Substitutions in a minibinder against a DUF4325 domain-containing protein

The target is a DUF4325 domain-containing protein from Caulobacteraceae.

Target sequence: MLEISVARDFSRFPFGRYPDHGPYSGQRFRDEFMVPRLKEGSLTVDLDGARGLAPSFLEEAFGGLVRLGFDLATLRARLTIVCEADPSRVDEAWAYIVSADGRVAS

Starting binder sequence: SEEQVAGLSEEEKLEIIRRGMPRVRRAIRESEDPELVALLRFSHGYFIKLLEAGDYKQVAGSFVDLAYII

Structure prediction before any mutation:
Amino acid sequence: MLEISVARDFSRFPFGRYPDHGPYSGQRFRDEFMVPRLKEGSLTVDLDGARGLAPSFLEEAFGGLVRLGFDLATLRARLTIVCEADPSRVDEAWAYIVSADGRVAS
Amino acid sequence: SEEQVAGLSEEEKLEIIRRGMPRVRRAIRESEDPELVALLRFSHGYFIKLLEAGDYKQVAGSFVDLAYII
């Protein structure tokens, strides 16, 4: 079981969708932190402590997994998202994954 | 984000930018957190480059995103 904390391992202030938006973008988190670990096995992503978590960051990080080729069944089996302080952020991240899956499948 | 401002007029996007820039400068001045200051300084420089290129949608969208932080 691999585990990463956005706040401790990436940034307390993740921001933006693409690297041009800032040094700690959703694309960077997806590509450098989540993808390698998901290729190895199960991954827990902890969102507690990270400030902002704007729709652009979350959608690129999580919805972007589907665009890179991870199917929904694999993500449901391997990816766990935790946010103890605000569980609605977990639901939001999963909603982006599901929405992106619907677009790719069509 | 750009999606949140896509339907706005140019005047509405410029108003977001006009309000947002002082908030960024204030946050840089007042923050005791060097990681936040580093982000805000980066964003401020990026915004200037985008404004020079006329990309008001992306700047306005980024200010909407920064509101989640500042």

Every structure here is computed, as is every effect on binding, and nothing is measured.

1. We begin with tyrosine 46 to arginine, glycine 61 to alanine and serine 62 to glutamine, whose predicted effect is that binding gets stronger. Tyrosine rests against the target's Asp20 and His21. Arginine stays against His21 and donates a hydrogen bond to the Asp20 backbone. Glutamine leans on the target's Phe15, which serine only grazes, while position 61 makes no lasting contact. We cannot apportion the credit, and all three substitutions pass into the reference, our best design so far.

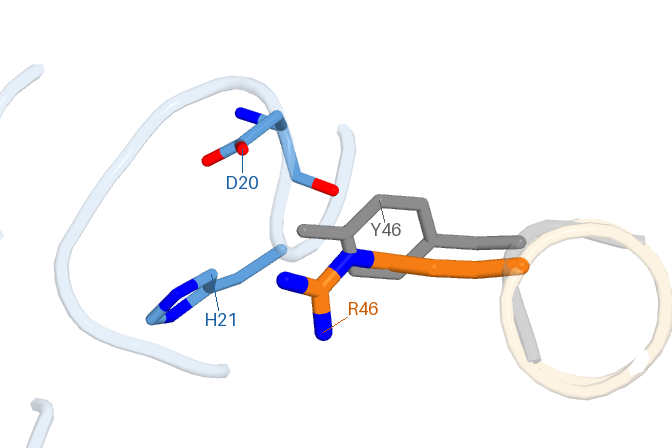
Tyrosine 46 to arginine beside the target's Asp20 and His21, with the old side chain gray, the new one orange and target residues blue. Only one of the repeated predictions is pictured each time, with dashes for its possible hydrogen bonds; the text counts only contacts that most of the models share.

2. What glutamine 62 to serine and phenylalanine 63 to leucine do, basically, is boost predicted binding. The restored serine gives up most of the contact with the target's Phe15, and neither residue at 63 steadily touches the target, so the contacts don't explain the gain. This variant becomes the reference.

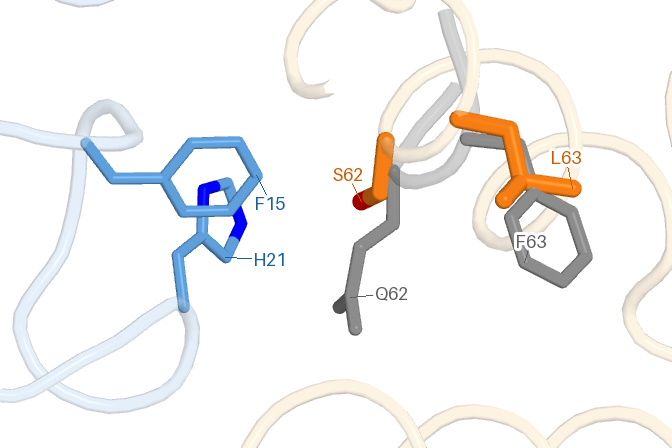
Glutamine 62 to serine and phenylalanine 63 to leucine, with the target's Phe15 and His21.

3. Following serine 43 to valine, the target is expected to be bound better than by the reference. From the binder's third helix, serine hardly reaches the target's Phe15, whereas valine sits against it. A compact nonpolar side chain presumably suits that aromatic ring better than a hydroxyl does. Valine joins the reference.

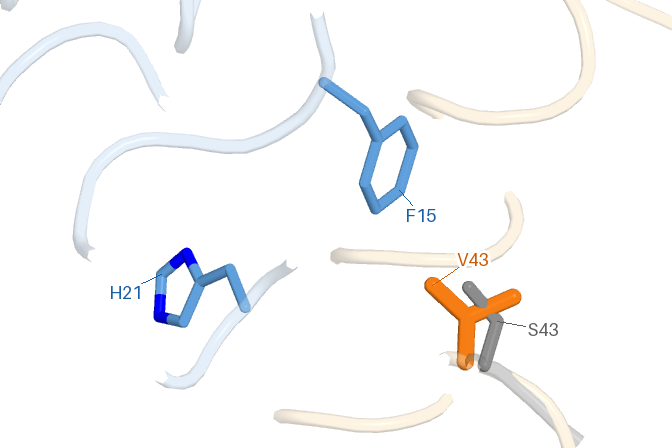
Serine 43 to valine, with the target's Phe15 and His21.

4. The predicted effect of arginine 46 to leucine is that binding gets weaker. Leucine still meets the target's His21, but it loses touch with Asp20, and its side chain cannot hydrogen-bond to that residue's backbone. Nonpolar contact alone seems insufficient here, and we keep arginine.

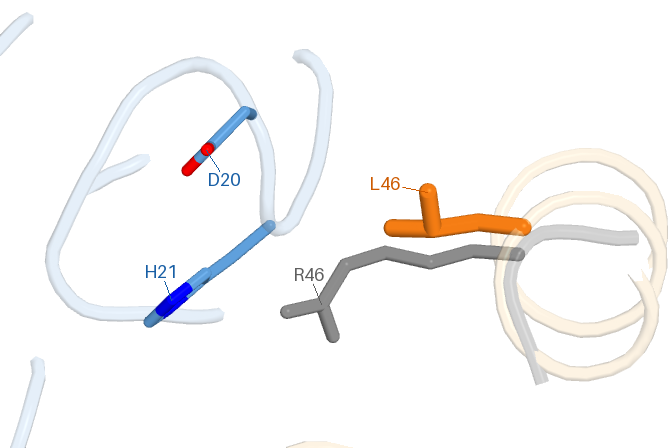
Arginine 46 to leucine, with the target's Asp20 and His21.

5. What aspartate 33 to glutamate and glutamate 35 to tryptophan do is sharply reduce modelled binding. At loop position 33, either acid forms a salt bridge with the target's Arg12 and touches its Phe13. At 35, in the third helix, tryptophan keeps only the Phe13 contact, giving up glutamate's salt bridge to Arg12 and its hydrogen bonds to the target's Ser11 and Arg12 backbone. That makes position 35 the likelier cause. The reference stands.

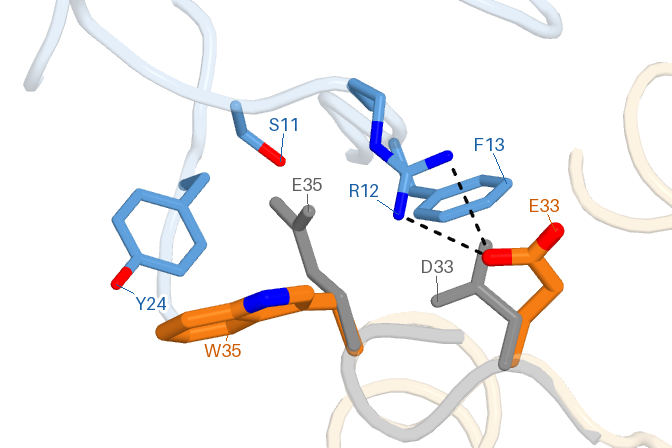
Glutamate 35 to tryptophan and aspartate 33 to glutamate, with the target's Ser11, Arg12, Phe13 and Tyr24.

6. Following glutamate 3 to tryptophan, arginine 46 to threonine and leucine 66 to glutamate, the target is predicted to be bound far worse than by the reference. Tryptophan trades a salt bridge with the target's Arg17 for contact with its Pro55. Threonine only brushes the target's Asp20, losing the hydrogen bond and the His21 contact. At 66, a charge replaces a nonpolar group against the target's Phe15, which is probably costly. Any of these may contribute, and none is kept.

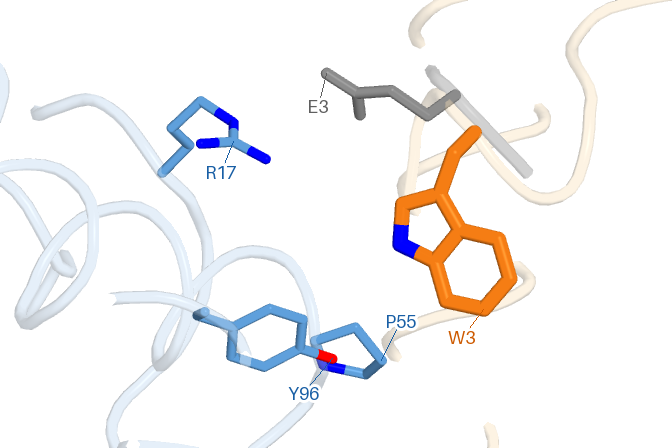
Glutamate 3 to tryptophan, with the target's Arg17, Pro55 and Tyr96.

7. The expected effect of glutamine 4 to methionine is that binding gets neither appreciably stronger nor weaker. Glutamine, in the first helix, just skims the target's Pro55, and methionine finds no steady partner. The salt bridge from the binder's Glu3 to the target's Arg17 also disappears, suggesting that it matters little. The reference is unchanged.

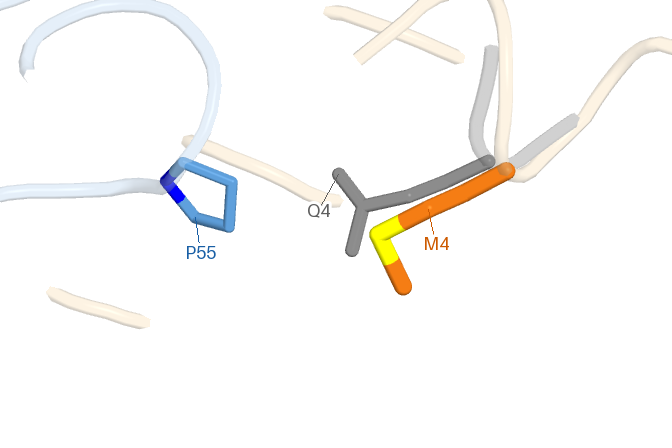
Glutamine 4 to methionine, with the target's Pro55.

8. What serine 1 to leucine and serine 62 to leucine do is greatly reduce computed binding. Position 1 loses only a faint contact with the target's Ser56. Leucine at 62 presses against the target's Phe15 and His21, while the binder's Arg46 leaves His21 and gains a salt bridge with the target's Asp20. Bulk at 62 may disturb this patch, although the substitution is not tested alone. We keep both serines.

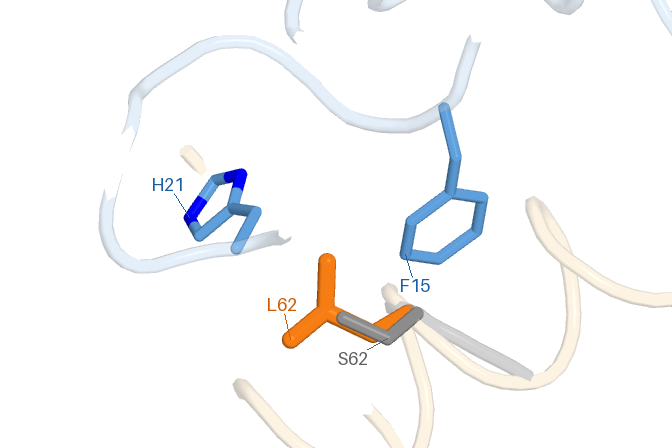
Serine 62 to leucine, with the target's Phe15 and His21.

9. Following leucine 14 to glutamate and histidine 44 to leucine, the target is predicted to be bound about as well as by the reference. These positions, in the second and third helices, have no steady target contact before or after, which probably explains their tolerance. Neither substitution is carried forward.

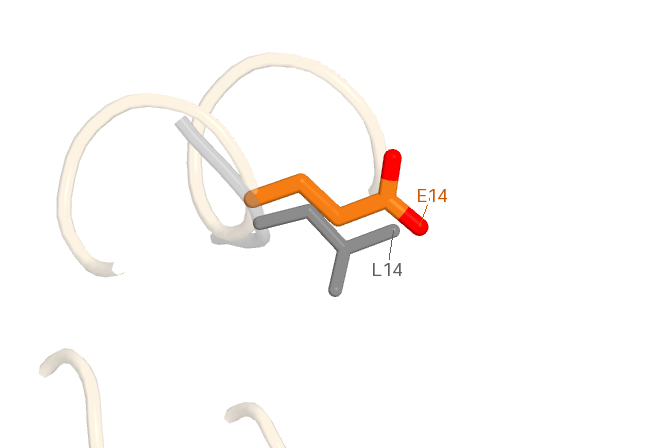
Leucine 14 to glutamate, with no target residue near enough to draw.

10. The modelled effect of aspartate 33 to glutamate with glutamate 35 to asparagine is that binding gets weaker. Position 33 again keeps its contacts. Asparagine is polar but uncharged, and it touches the target's Phe13 while letting go of Ser11 and Arg12. This suggests that polarity alone cannot replace the acid. The reference stays.

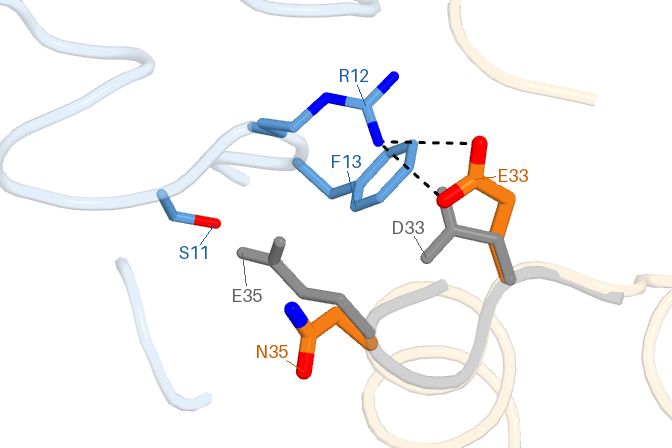
Glutamate 35 to asparagine and aspartate 33 to glutamate, with the target's Ser11, Arg12 and Phe13.

11. What glutamate 35 to histidine and tyrosine 68 to leucine do, basically, is reduce predicted binding. Histidine likewise retains the target's Phe13 but loses Ser11 and Arg12. In the fourth helix, tyrosine lies across the target's Gly52, Ala54 and Pro55, and the smaller leucine misses Pro55. Either loss could matter, and we keep neither substitution.

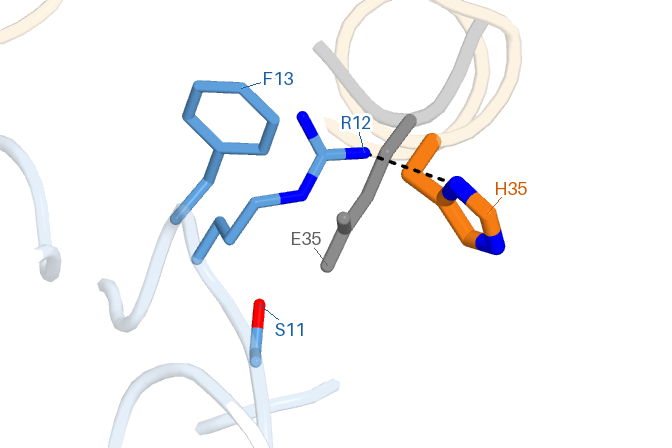
Glutamate 35 to histidine, with the target's Ser11, Arg12 and Phe13.

12. Following glutamate 3 to tyrosine, glutamate 35 to tryptophan and leucine 39 to phenylalanine, the target is expected to be bound far worse than by the reference. Tyrosine loses the link to the target's Arg17. Tryptophan touches the target's Arg12 but offers no opposite charge, and phenylalanine stays on the target's Phe15 while swapping Pro23 for Phe13. The missing acid at 35 is again a plausible cause, though not an isolated one. The reference holds.

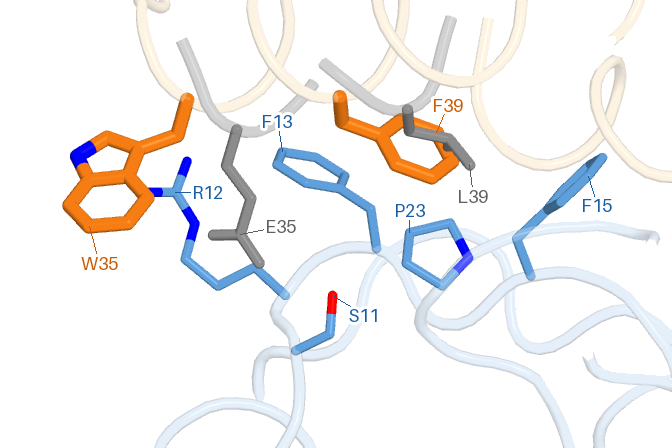
Glutamate 35 to tryptophan and leucine 39 to phenylalanine, with the target's Ser11, Arg12, Phe13, Phe15 and Pro23.

13. The computed effect of arginine 46 to lysine is that binding gets weaker. Lysine preserves the positive charge and the hydrogen bond to the target's Asp20 backbone, but no longer lies against His21. Leucine has the opposite shortfall, so arginine's broad, flat guanidinium group may help it engage both target residues at once. Arginine stays.

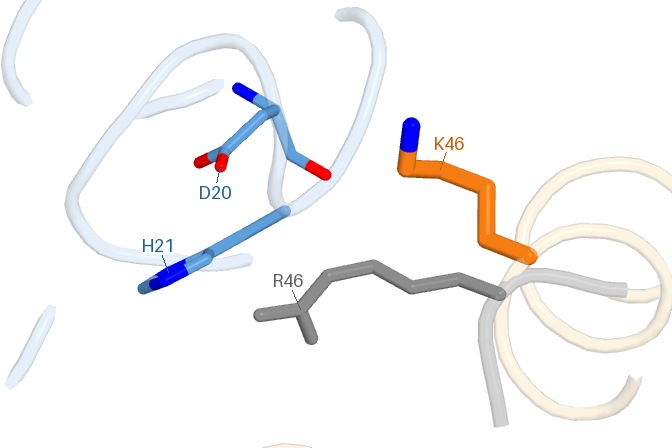
Arginine 46 to lysine, with the target's Asp20 and His21.

14. What glutamate 35 to aspartate does, basically, is leave predicted binding about as it was. The shorter acid loses the hydrogen bonds to the target's Ser11 and Arg12 backbone, yet keeps the Arg12 salt bridge and still nestles against Arg12 and Phe13. We can infer that the charge matters more than those hydrogen bonds. The reference retains glutamate.

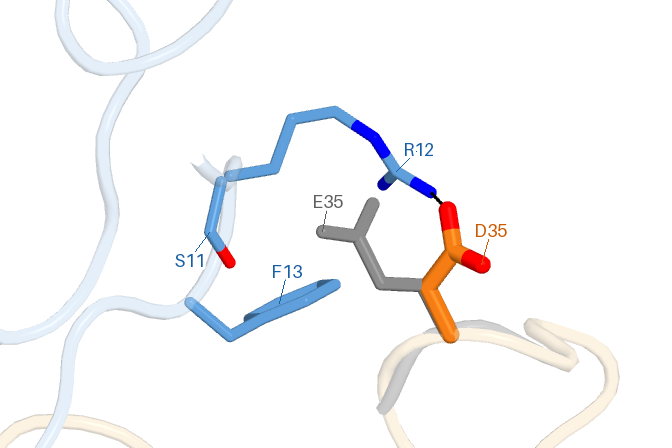
Glutamate 35 to aspartate, with the target's Ser11, Arg12 and Phe13.

15. Following glutamine 4 to glutamate, the target is predicted to be bound about as well as by the reference. As with methionine, the glancing contact with the target's Pro55 goes and nothing replaces it. This position appears peripheral, and we leave it as glutamine.

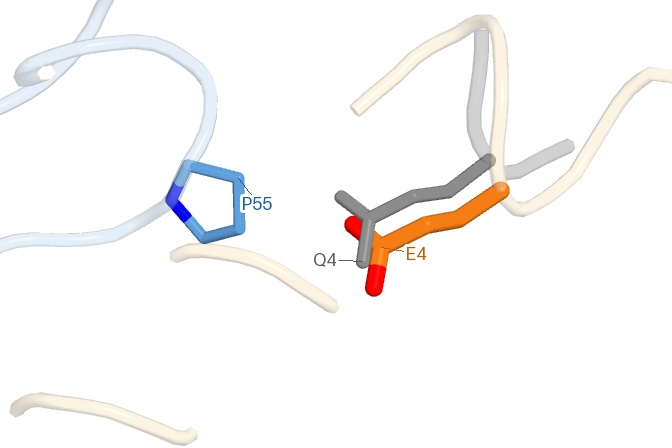
Glutamine 4 to glutamate, with the target's Pro55.

16. The predicted effect of valine 43 to phenylalanine is that binding gets much weaker. The ring keeps contact with the target's Phe15 and also reaches its Gly22. Farther away, the binder's Asp33 comes off the target's Phe13, and the binder's Glu35 loses its hydrogen bonds. Since aspartate at 35 manages without those bonds, their loss is more likely a symptom of an oversized side chain shifting the fit. We keep valine.

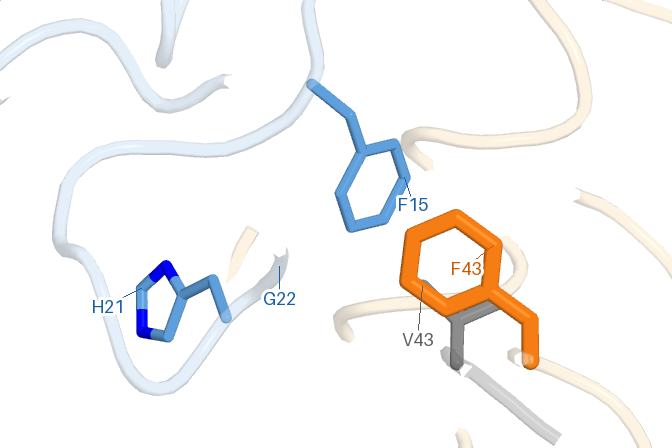
Valine 43 to phenylalanine, with the target's Phe15, His21 and Gly22.

The best design overall is variant 3, which has a confidently modelled interface and is predicted to bind far better than the start. It carries serine 43 to valine, tyrosine 46 to arginine, glycine 61 to alanine and phenylalanine 63 to leucine.

Final binder sequence: SEEQVAGLSEEEKLEIIRRGMPRVRRAIRESEDPELVALLRFVHGRFIKLLEAGDYKQVAASLVDLAYII

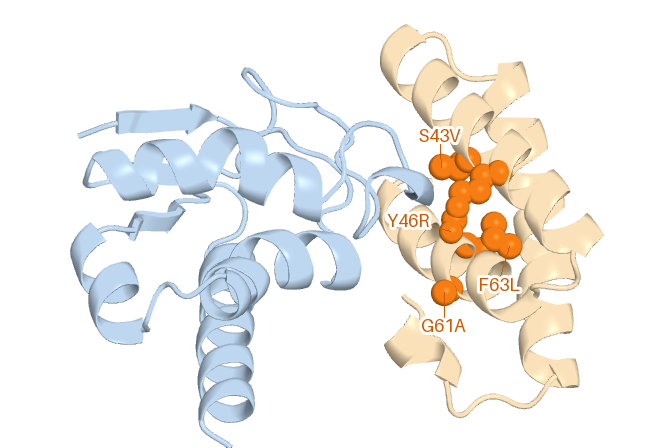
The whole final complex, with the target pale blue, the binder pale orange and side chains that differ from the start as orange spheres.

So what does this target want? The predictions favor a largely nonpolar surface around its Phe13 and Phe15, supplied by the binder's Leu36, Leu39, Val43, Leu66 and Ile69. The evidence is clearest at 43, where valine does better than either serine or phenylalanine. The binder's Phe42, Asp65 and Tyr68 extend the interface, though none is tested alone.

At the polar sites, the predictions favor arginine at binder position 46, spanning the target's Asp20 and His21, and either acid at 35, which joins the binder's Asp33 in pairing with the target's Arg12. Binder positions 4, 14 and 44 tolerate the substitutions tried. The predictions argue against an aromatic ring at 43 and against leucine or lysine at 46. With less certainty, because these changes come in combinations, they also argue against removing the acid at 35, adding bulk at 62 or placing a charge at 66.